# Shaping a minibinder for a PilZ protein

Our target is the pilus assembly protein PilZ from Desulfuromonas sp. The site we are looking at is a set of strands and the loops around them, a surface that mixes hydrophobic, polar and charged side chains.

Here is the target: MGHDKRKDARYRKRLTLKFGTGDDVSRVGFTEDISETGIFIRSTAPVAPNTILTVEITTLKEEKILLRGRIMWAKKVPQNMMHRIKGGMGLLITEFIENEEIYRLLCEYRRNL

And here is our starting minibinder, a helical design of 74 residues: HLSEEKKKELLKELIKKAGVKESEFSEGILLNIEMYLQFLVEYEAGIMSKEELEEEFKEAVKQMKEIIEARRAQ

Structure prediction before any mutation:
Amino acid sequence: MGHDKRKDARYRKRLTLKFGTGDDVSRVGFTEDISETGIFIRSTAPVAPNTILTVEITTLKEEKILLRGRIMWAKKVPQNMMHRIKGGMGLLITEFIENEEIYRLLCEYRRNL
Amino acid sequence: HLSEEKKKELLKELIKKAGVKESEFSEGILLNIEMYLQFLVEYEAGIMSKEELEEEFKEAVKQMKEIIEARRAQ
């Protein structure tokens, strides 16, 4: 079977974000991929599956999108494999708190590449 | 492996190339700096090549310039 033919990153847009449990959004990460229902969060310190996270995404206009989600999977890369595998976690969005429309526009913008 | 001095030099160069003024260190700028620091960690760990790190530097400069330009237009 073929490798992922979409490894080109010409339309990958990294959005910086902060995340944490409850109201504590102090850990830093960024998006690798987003959809209407999920986010692939890149982080060197992912959290365990089933953790509920609050996520604050900062747009290039410095608008804040605030949402909650459940970690569905997490991948912490062993030291000896870090040159091959990118660590991170998959978050299922369960609730939007602020600026859902901005998030949906970001999803539409990404698809128009 | 990057020394702490080299990491500081890379950060200074990032800020200089993006043209960030002292009054322009908004949260968006600081988050982009932190994102680049995470790429430095990936480079040190061998997950990112030197060439990939150089490309991420260029992208960070571009994004930080866009943030600054948007702020100056307001």
């Amino acid at each position: 079977m073929g490798h992922d033919k979409r490894k080109d990153a010409r339309y990958r847009k990294r959005l910086t974000l902060k995340f944490g449990t409850g109201d504590d959004v102090s850990r830093v990460g960024f998006t690798e991929d987003i959809s209407e229902t999920g986010i692939f969060i890149r982080s060197t310190a992912p959290v365990a599956p089933n953790t509920i996270l609050t996520v604050e995404i900062t747009t290039l206009k410095e608008e804040k999108i605030l949402l909650r989600g459940r970690i569905m999977w997490a991948k912490k890369v062993p030291q000896n494999m870090m040159h091959r595998i990118k660590g991170g976690m998959g978050l299922l969005i369960t609730e939007f708190i602020e600026n859902e429309e901005i998030y949906r526009l970001l999803c539409e913008y990404r698809r128009n590449l | 492996h990057l020394s702490e001095e080299k990491k500081k030099e890379l950060l200074k160069e990032l800020i200089k190339k993006a043209g960030v003024k002292e009054s322009e260190f908004s949260e968006g700028i600081l988050l982009n700096i932190e994102m680049y620091l995470q790429f430095l960690v990936e480079y040190e760990a061998g997950i990112m090549s030197k060439e990939e790190l150089e490309e991420e530097f260029k992208e960070a400069v571009k994004q930080m310039k866009e943030i600054i330009e948007a702020r100056r237009a307001q």

Every structure and every effect on binding here comes from a computer prediction, with nothing measured at the bench. Each step makes a few substitutions in the baseline, the best design so far. Substitutions are always in the binder, and I will say so whenever a residue belongs to the target.

## Along helices 2 and 3

We begin with F39->Y + E56->P + A70->V. The starting design has no reliable placement on the target, so we cannot say what the old residues touch. The variant is predicted to bind worse. It has no reliable placement either, though proline, lacking a backbone amide hydrogen, may disturb helix 3.

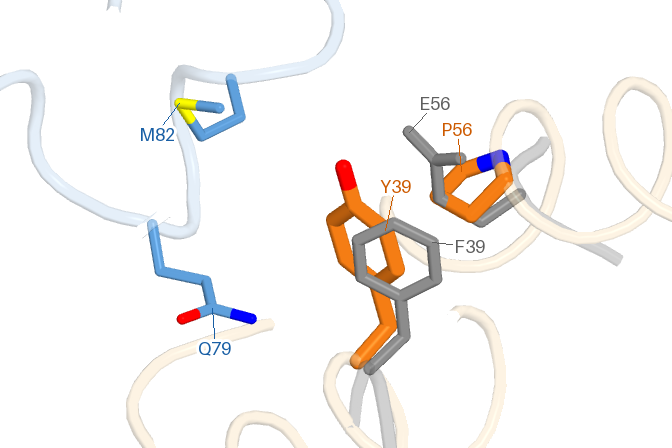
F39->Y + E56->P near target Q79 and M82, with the old binder laid onto the new pose, old side chains in gray, new ones in orange and target residues in blue. Here and below, any dashes link polar atoms that lie close in one sampled model; the text goes by what most predictions agree on, which may be fewer bonds.

Step 2 is Q38->K + F39->Q + E42->N, all in helix 2 and all without known partners. This underperforms in silico. An aromatic ring is gone and the charge is more positive, but we have no contacts to tell us what matters.

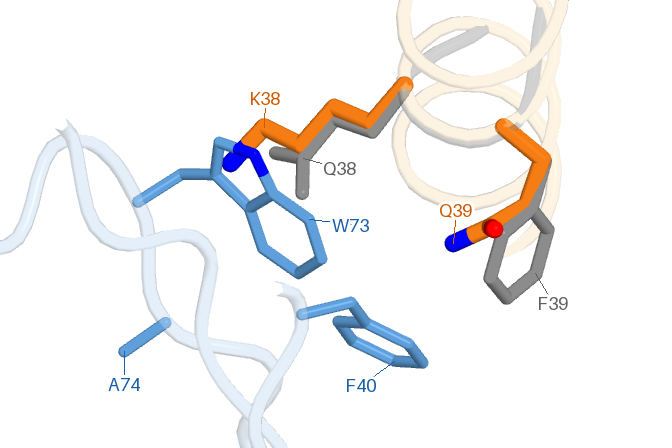
Q38->K + F39->Q near target F40, W73 and A74, with the old binder laid onto the new pose.

Next comes E42->M + E56->D + R71->Q, altering charged residues whose contacts are likewise unknown. It comes out behind in the prediction. Removing two charges and shortening an acid leaves the binder's position unresolved.

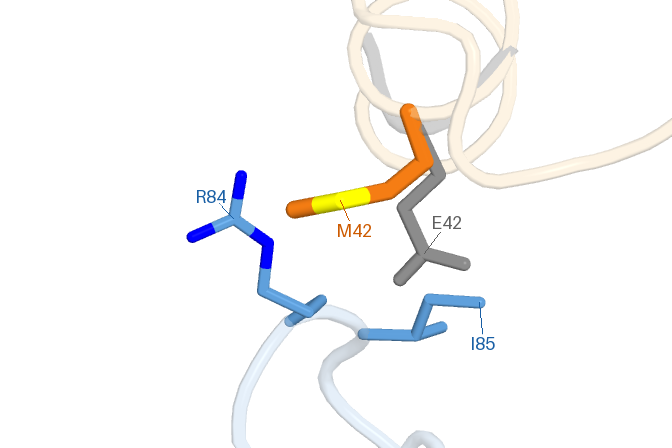
E42->M near target R84 and I85, with the old binder overlaid on the new pose.

In step 4, L31->E + A45->G replaces two nonpolar residues of helix 2, neither with an assigned partner. The result is expected to be a weaker binder. Lost hydrophobic surface or glycine's flexibility could be responsible, but there is no trustworthy complex to check.

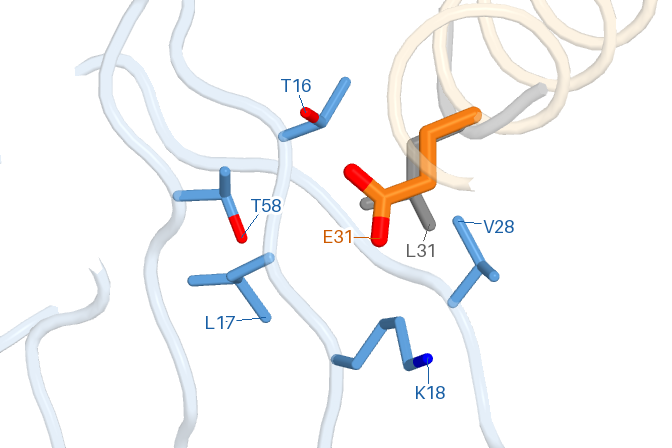
L31->E beside target T16, K18 and V28.

Staying on that helix, still without contacts to go on, we have G28->R + L31->Q + Q38->Y. Binding is predicted to be worse. Extra bulk at 28 and 38 and a polar amide at 31 produce no definite docking.

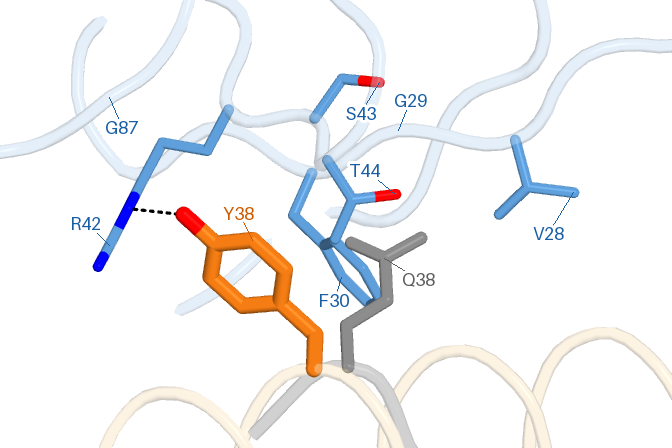
Q38->Y with target V28, F30, R42 and T44.

Step 6, S26->D + A70->L, puts an acid in the loop before helix 2 and a larger hydrophobe in helix 3, where the old contacts are undefined. It underperforms in silico, and its uncertain placement offers no explanation.

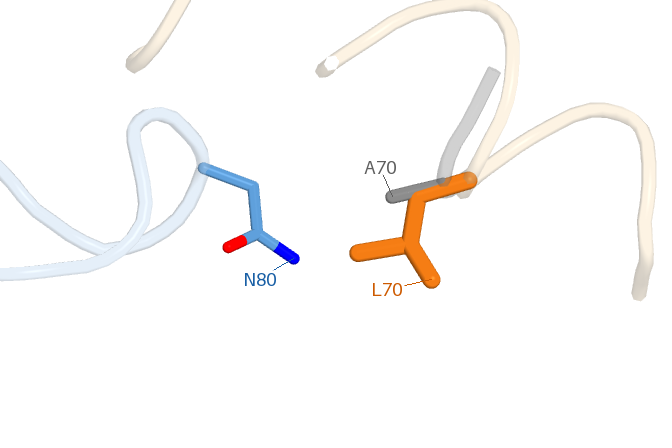
A70->L near target N80, with the old binder overlaid on the new pose.

Step 7 applies M35->I + Q63->H to the starting design, changing one residue of unknown contacts in each of helices 2 and 3. This design is predicted to bind far better, and it becomes the baseline. Now we have an interface to read. Binder I35 rests against target T16, V28, G29 and F30. Binder H63 lies against target R14 and L15 and hydrogen bonds to the backbone of that arginine. Isoleucine, branched and less flexible than methionine, plausibly suits this strand surface, while histidine offers both a flat ring and a hydrogen bonding group. They arrive together, so we cannot divide the credit.

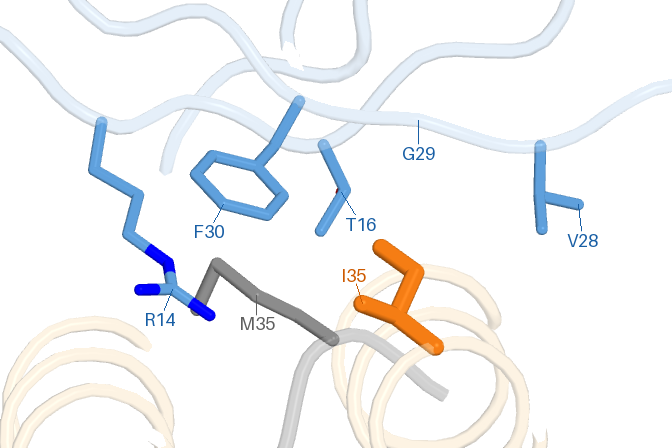
M35->I among target T16, V28, G29 and F30.

## The charged edge and the strand face

Step 8 is S26->T + E27->K + K62->E. Binder S26 touches and hydrogen bonds to target E62. Binder E27 forms salt bridges with target K18 and K64, though it also sits near the like charge of target E56. Binder K62 has no consistent partner. The variant comes out behind in the prediction. Its T26 keeps the serine's contacts, its K27 pairs with target E56, and elsewhere binder E52 meets target H83. A likely reading is that pairing with the acid does not repay the loss of the bridges to the lysines.

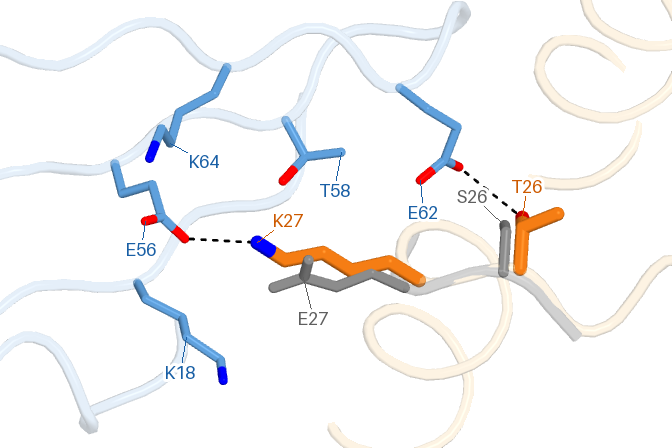
S26->T + E27->K with target K18, E56, E62 and K64.

Now take A60->F + A70->V in helix 3, where binder A60 grazes target R14 and binder A70 leans on target L60. The pair is predicted to destabilize the complex. The valine reaches target K61 as well, but the phenylalanine finds no lasting contact. Meanwhile, binder H63 loses its packing with target L15, and binder I67 loses target L60. Perhaps the bulky ring shifts the helix.

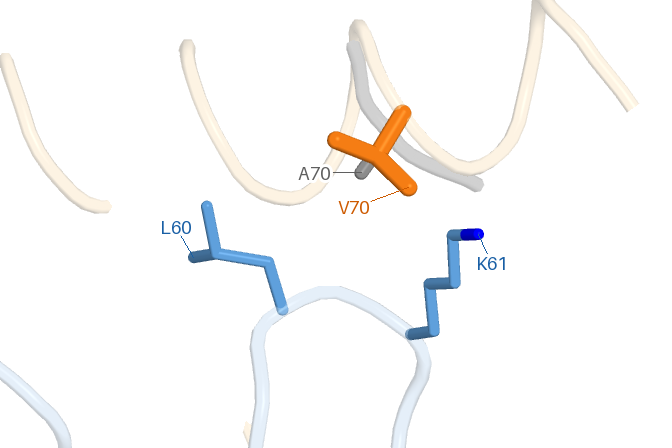
A70->V beside target L60 and K61.

Step 10 brings Q38->L + G46->Y. Binder Q38 hydrogen bonds to target T44, and binder G46, in a loop, just brushes target Q79. We get what is expected to be a far weaker binder, one that can no longer be placed reliably. Leucine cannot make that side-chain hydrogen bond, and tyrosine may strain a turn that suits glycine.

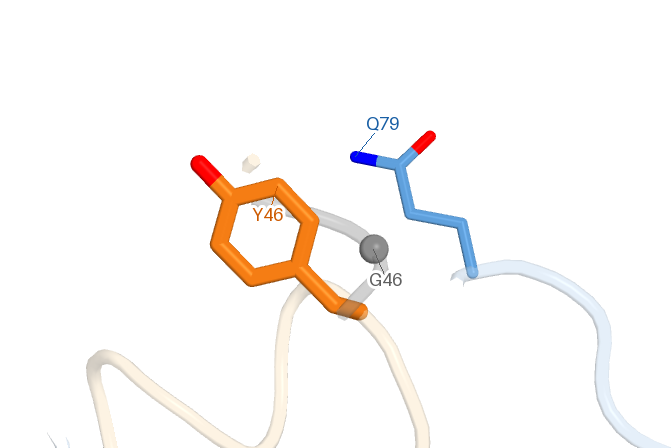
G46->Y near target Q79, with the variant laid onto the earlier design's pose.

What about L31->E + E56->D? Binder L31 nestles against target T16, K18 and V28, while binder E56 forms salt bridges with target R14 and R42. This combination underperforms badly in silico, and the docking becomes uncertain. Glutamate probably pays a price for shedding water where leucine fits comfortably, and aspartate, one carbon shorter than the original acid, may struggle to reach the arginines.

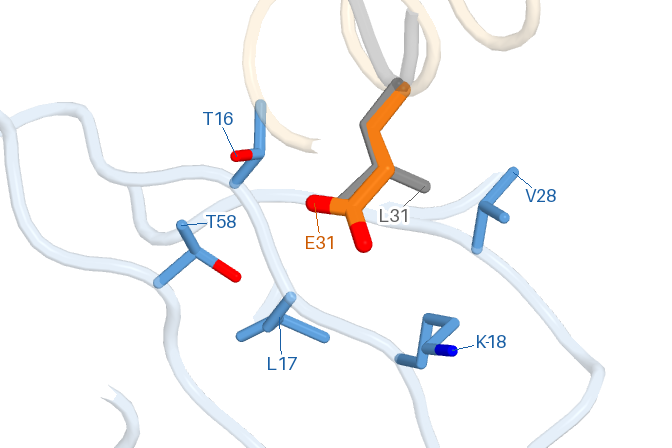
L31->E near target T16, K18 and V28, with the variant overlaid on the earlier design's pose.

Step 12 combines L30->I + Q38->S + A60->F. The old leucine has no regular target contact, the glutamine bonds to target T44, and the alanine skims target R14. The design falls far behind in the prediction and has no dependable arrangement on the target. Serine may be too short to stand in for glutamine, and phenylalanine at 60 is again a suspect, though neither is tested alone.

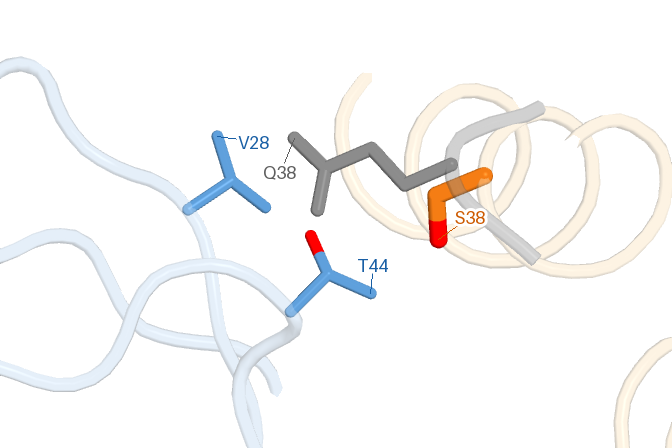
Q38->S with target V28 and T44.

Then we have I29->K + Q38->N, replacing an isoleucine in glancing contact with target E62 and that same glutamine at target T44. It is predicted to bind far worse, with no clear placement. Asparagine keeps the amide but shortens its reach, and lysine at 29 could upset the binder's own packing.

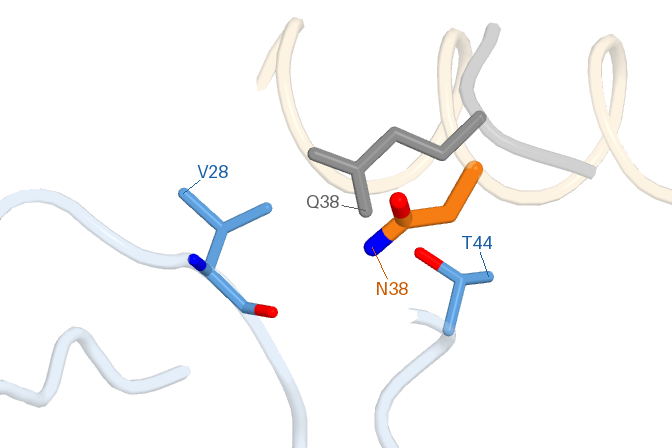
Q38->N near target V28 and T44, with the variant laid onto the earlier design's pose.

## Around the target's L60 loop

Step 14 is E27->L + G28->T + I67->V. Binder E27 bridges target K18 and K64, the backbone of binder G28 hydrogen bonds to target E62, and binder I67 sits against target L60. Together the substitutions are predicted to destabilize the complex severely, leaving no contacts we can trust. Leucine cannot form salt bridges, threonine may crowd a close backbone approach, and valine offers less surface for packing.

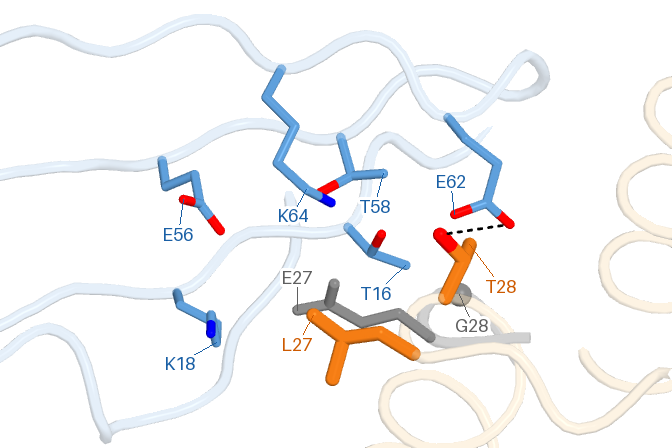
E27->L + G28->T with target K18, E56, E62 and K64.

With H63->N + I67->M, we change the histidine lying on target R14 and L15 and the isoleucine on target L60. The variant comes out far behind in the prediction. Methionine still reaches target L60, but asparagine only grazes target R14 and L60, and the hydrogen bond to the backbone is gone. Binder Q38 also loses its bond to target T44. The contacts point toward the missing histidine, although methionine may contribute.

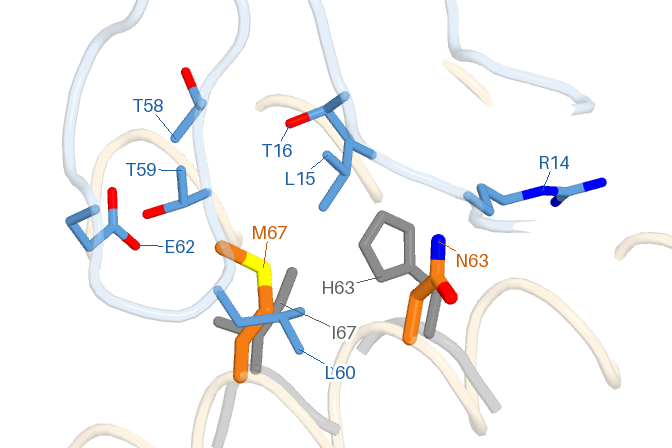
H63->N + I67->M with target R14, L15 and L60.

Step 16 joins K12->E + S26->T + A70->V. Binder K12, in helix 1, has no persistent target contact, the serine bonds to target E62, and the alanine touches target L60. This design outperforms the baseline in silico, so all three substitutions carry forward. Threonine preserves the serine's contacts, and valine spreads across target L60 and K61.

That extra packing may help, as might a more negative binder facing a site rich in arginine and lysine. But S26->T and A70->V have both appeared in losing combinations, so neither guarantees a gain, and nothing isolates K12->E.

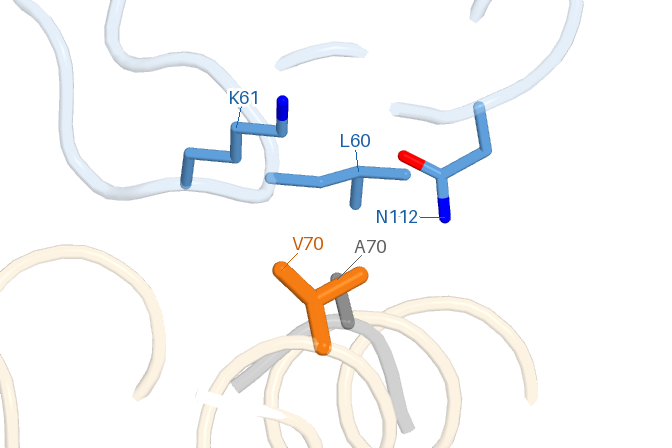
A70->V with target L60, K61 and N112.

## Around the target's V28, T44 and arginines

From that baseline we try Q38->G + E42->F. Both old residues meet target T44, the glutamine by a hydrogen bond and the glutamate by packing. The outcome is expected to be a much weaker binder, and its position on the target is unresolved. Glycine removes the side chain and may loosen helix 2, while phenylalanine may be too bulky here.

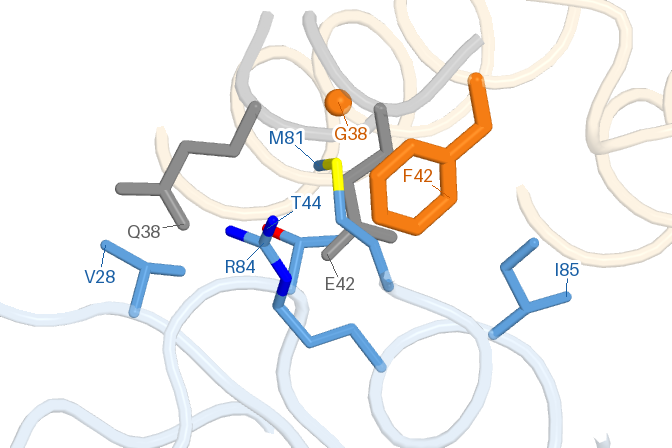
Q38->G + E42->F with target V28, T44, M81 and R84.

Step 18, E52->K + E56->P + E59->D, alters three glutamates of helix 3. Binder E52 rests on target H83, binder E56 bridges target R14 and R42, and binder E59 lightly touches target R14. Predicted binding is far worse, and no definite complex emerges. Reversing one charge and removing another near the target's arginines probably weakens attraction, and proline may distort the helix too.

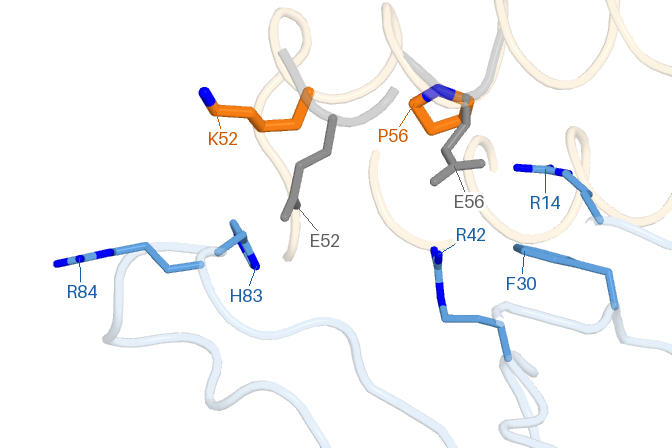
E52->K + E56->P near target R14, R42, H83 and R84, with the variant laid onto the earlier design's pose.

Step 19 is E34->I + F57->K. Binder E34 lies against target V28, and binder F57 has no sustained contact with the target. The pair comes out ahead in the prediction and is kept. Binder I34 still meets target V28, plausibly a better match because a hydrocarbon now faces that valine in place of a charge. Binder K57 finds no regular partner, so contacts cannot explain any part it plays.

Notice that binder Q38 loses its hydrogen bond to target T44 here. Every replacement of that glutamine has fared worse, always alongside other substitutions, so this bond alone is a doubtful explanation for those losses.

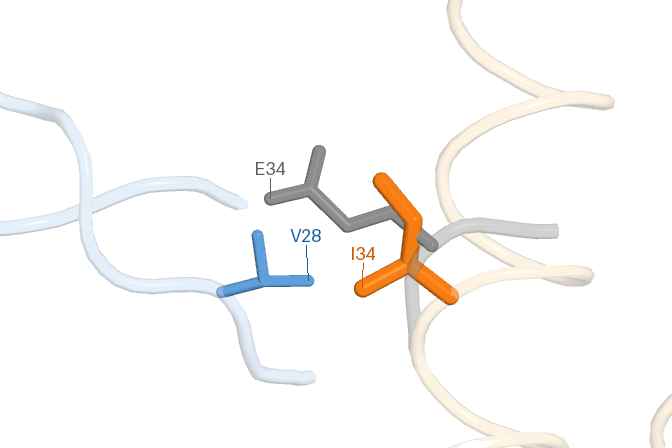
E34->I beside target V28.

## The whole interface

The design from step 19 is the best overall, carrying K12->E + S26->T + E34->I + M35->I + F57->K + Q63->H + A70->V. It is predicted to bind far better than the start, and its interface is modelled with confidence.

Here is its sequence: HLSEEKKKELLEELIKKAGVKESEFTEGILLNIIIYLQFLVEYEAGIMSKEELEEEKKEAVKHMKEIIEVRRAQ

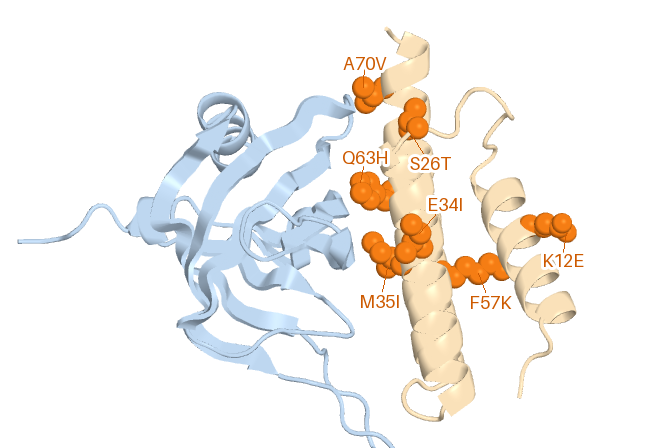
The whole final complex, with the target in pale blue, the binder in pale orange and side chains that differ from the start as orange spheres.

So what does this target want? At the center, the predictions favor a hydrophobic face on helix 2, with binder L31, I34, I35 and F39 covering target T16, K18, V28 and F30. On helix 3 they favor histidine at 63, packing against target R14 and L15 and bonding to the backbone.

Around that center they favor glutamates facing positive charges: binder E27 at target K18 and K64, binder E56 at target R14 and R42, and binder E52, which now pairs with target R84. Binder T26 and G28 offer target E62 a small hydroxyl side chain and an accessible backbone. At the margins, binder E66 and V70 rest on the target's L60 loop, and binder I47 meets target V77 and Q79.

The predictions disfavor combinations that make binder position 31 polar, remove the acid at 27, shorten or remove the acid at 56, trade the histidine at 63 for asparagine, or replace the glutamine at 38. The same goes for added bulk at 28, 46 or 60, and for new prolines or glycines within helices. Since every step changes several residues at once, each of these preferences remains an inference.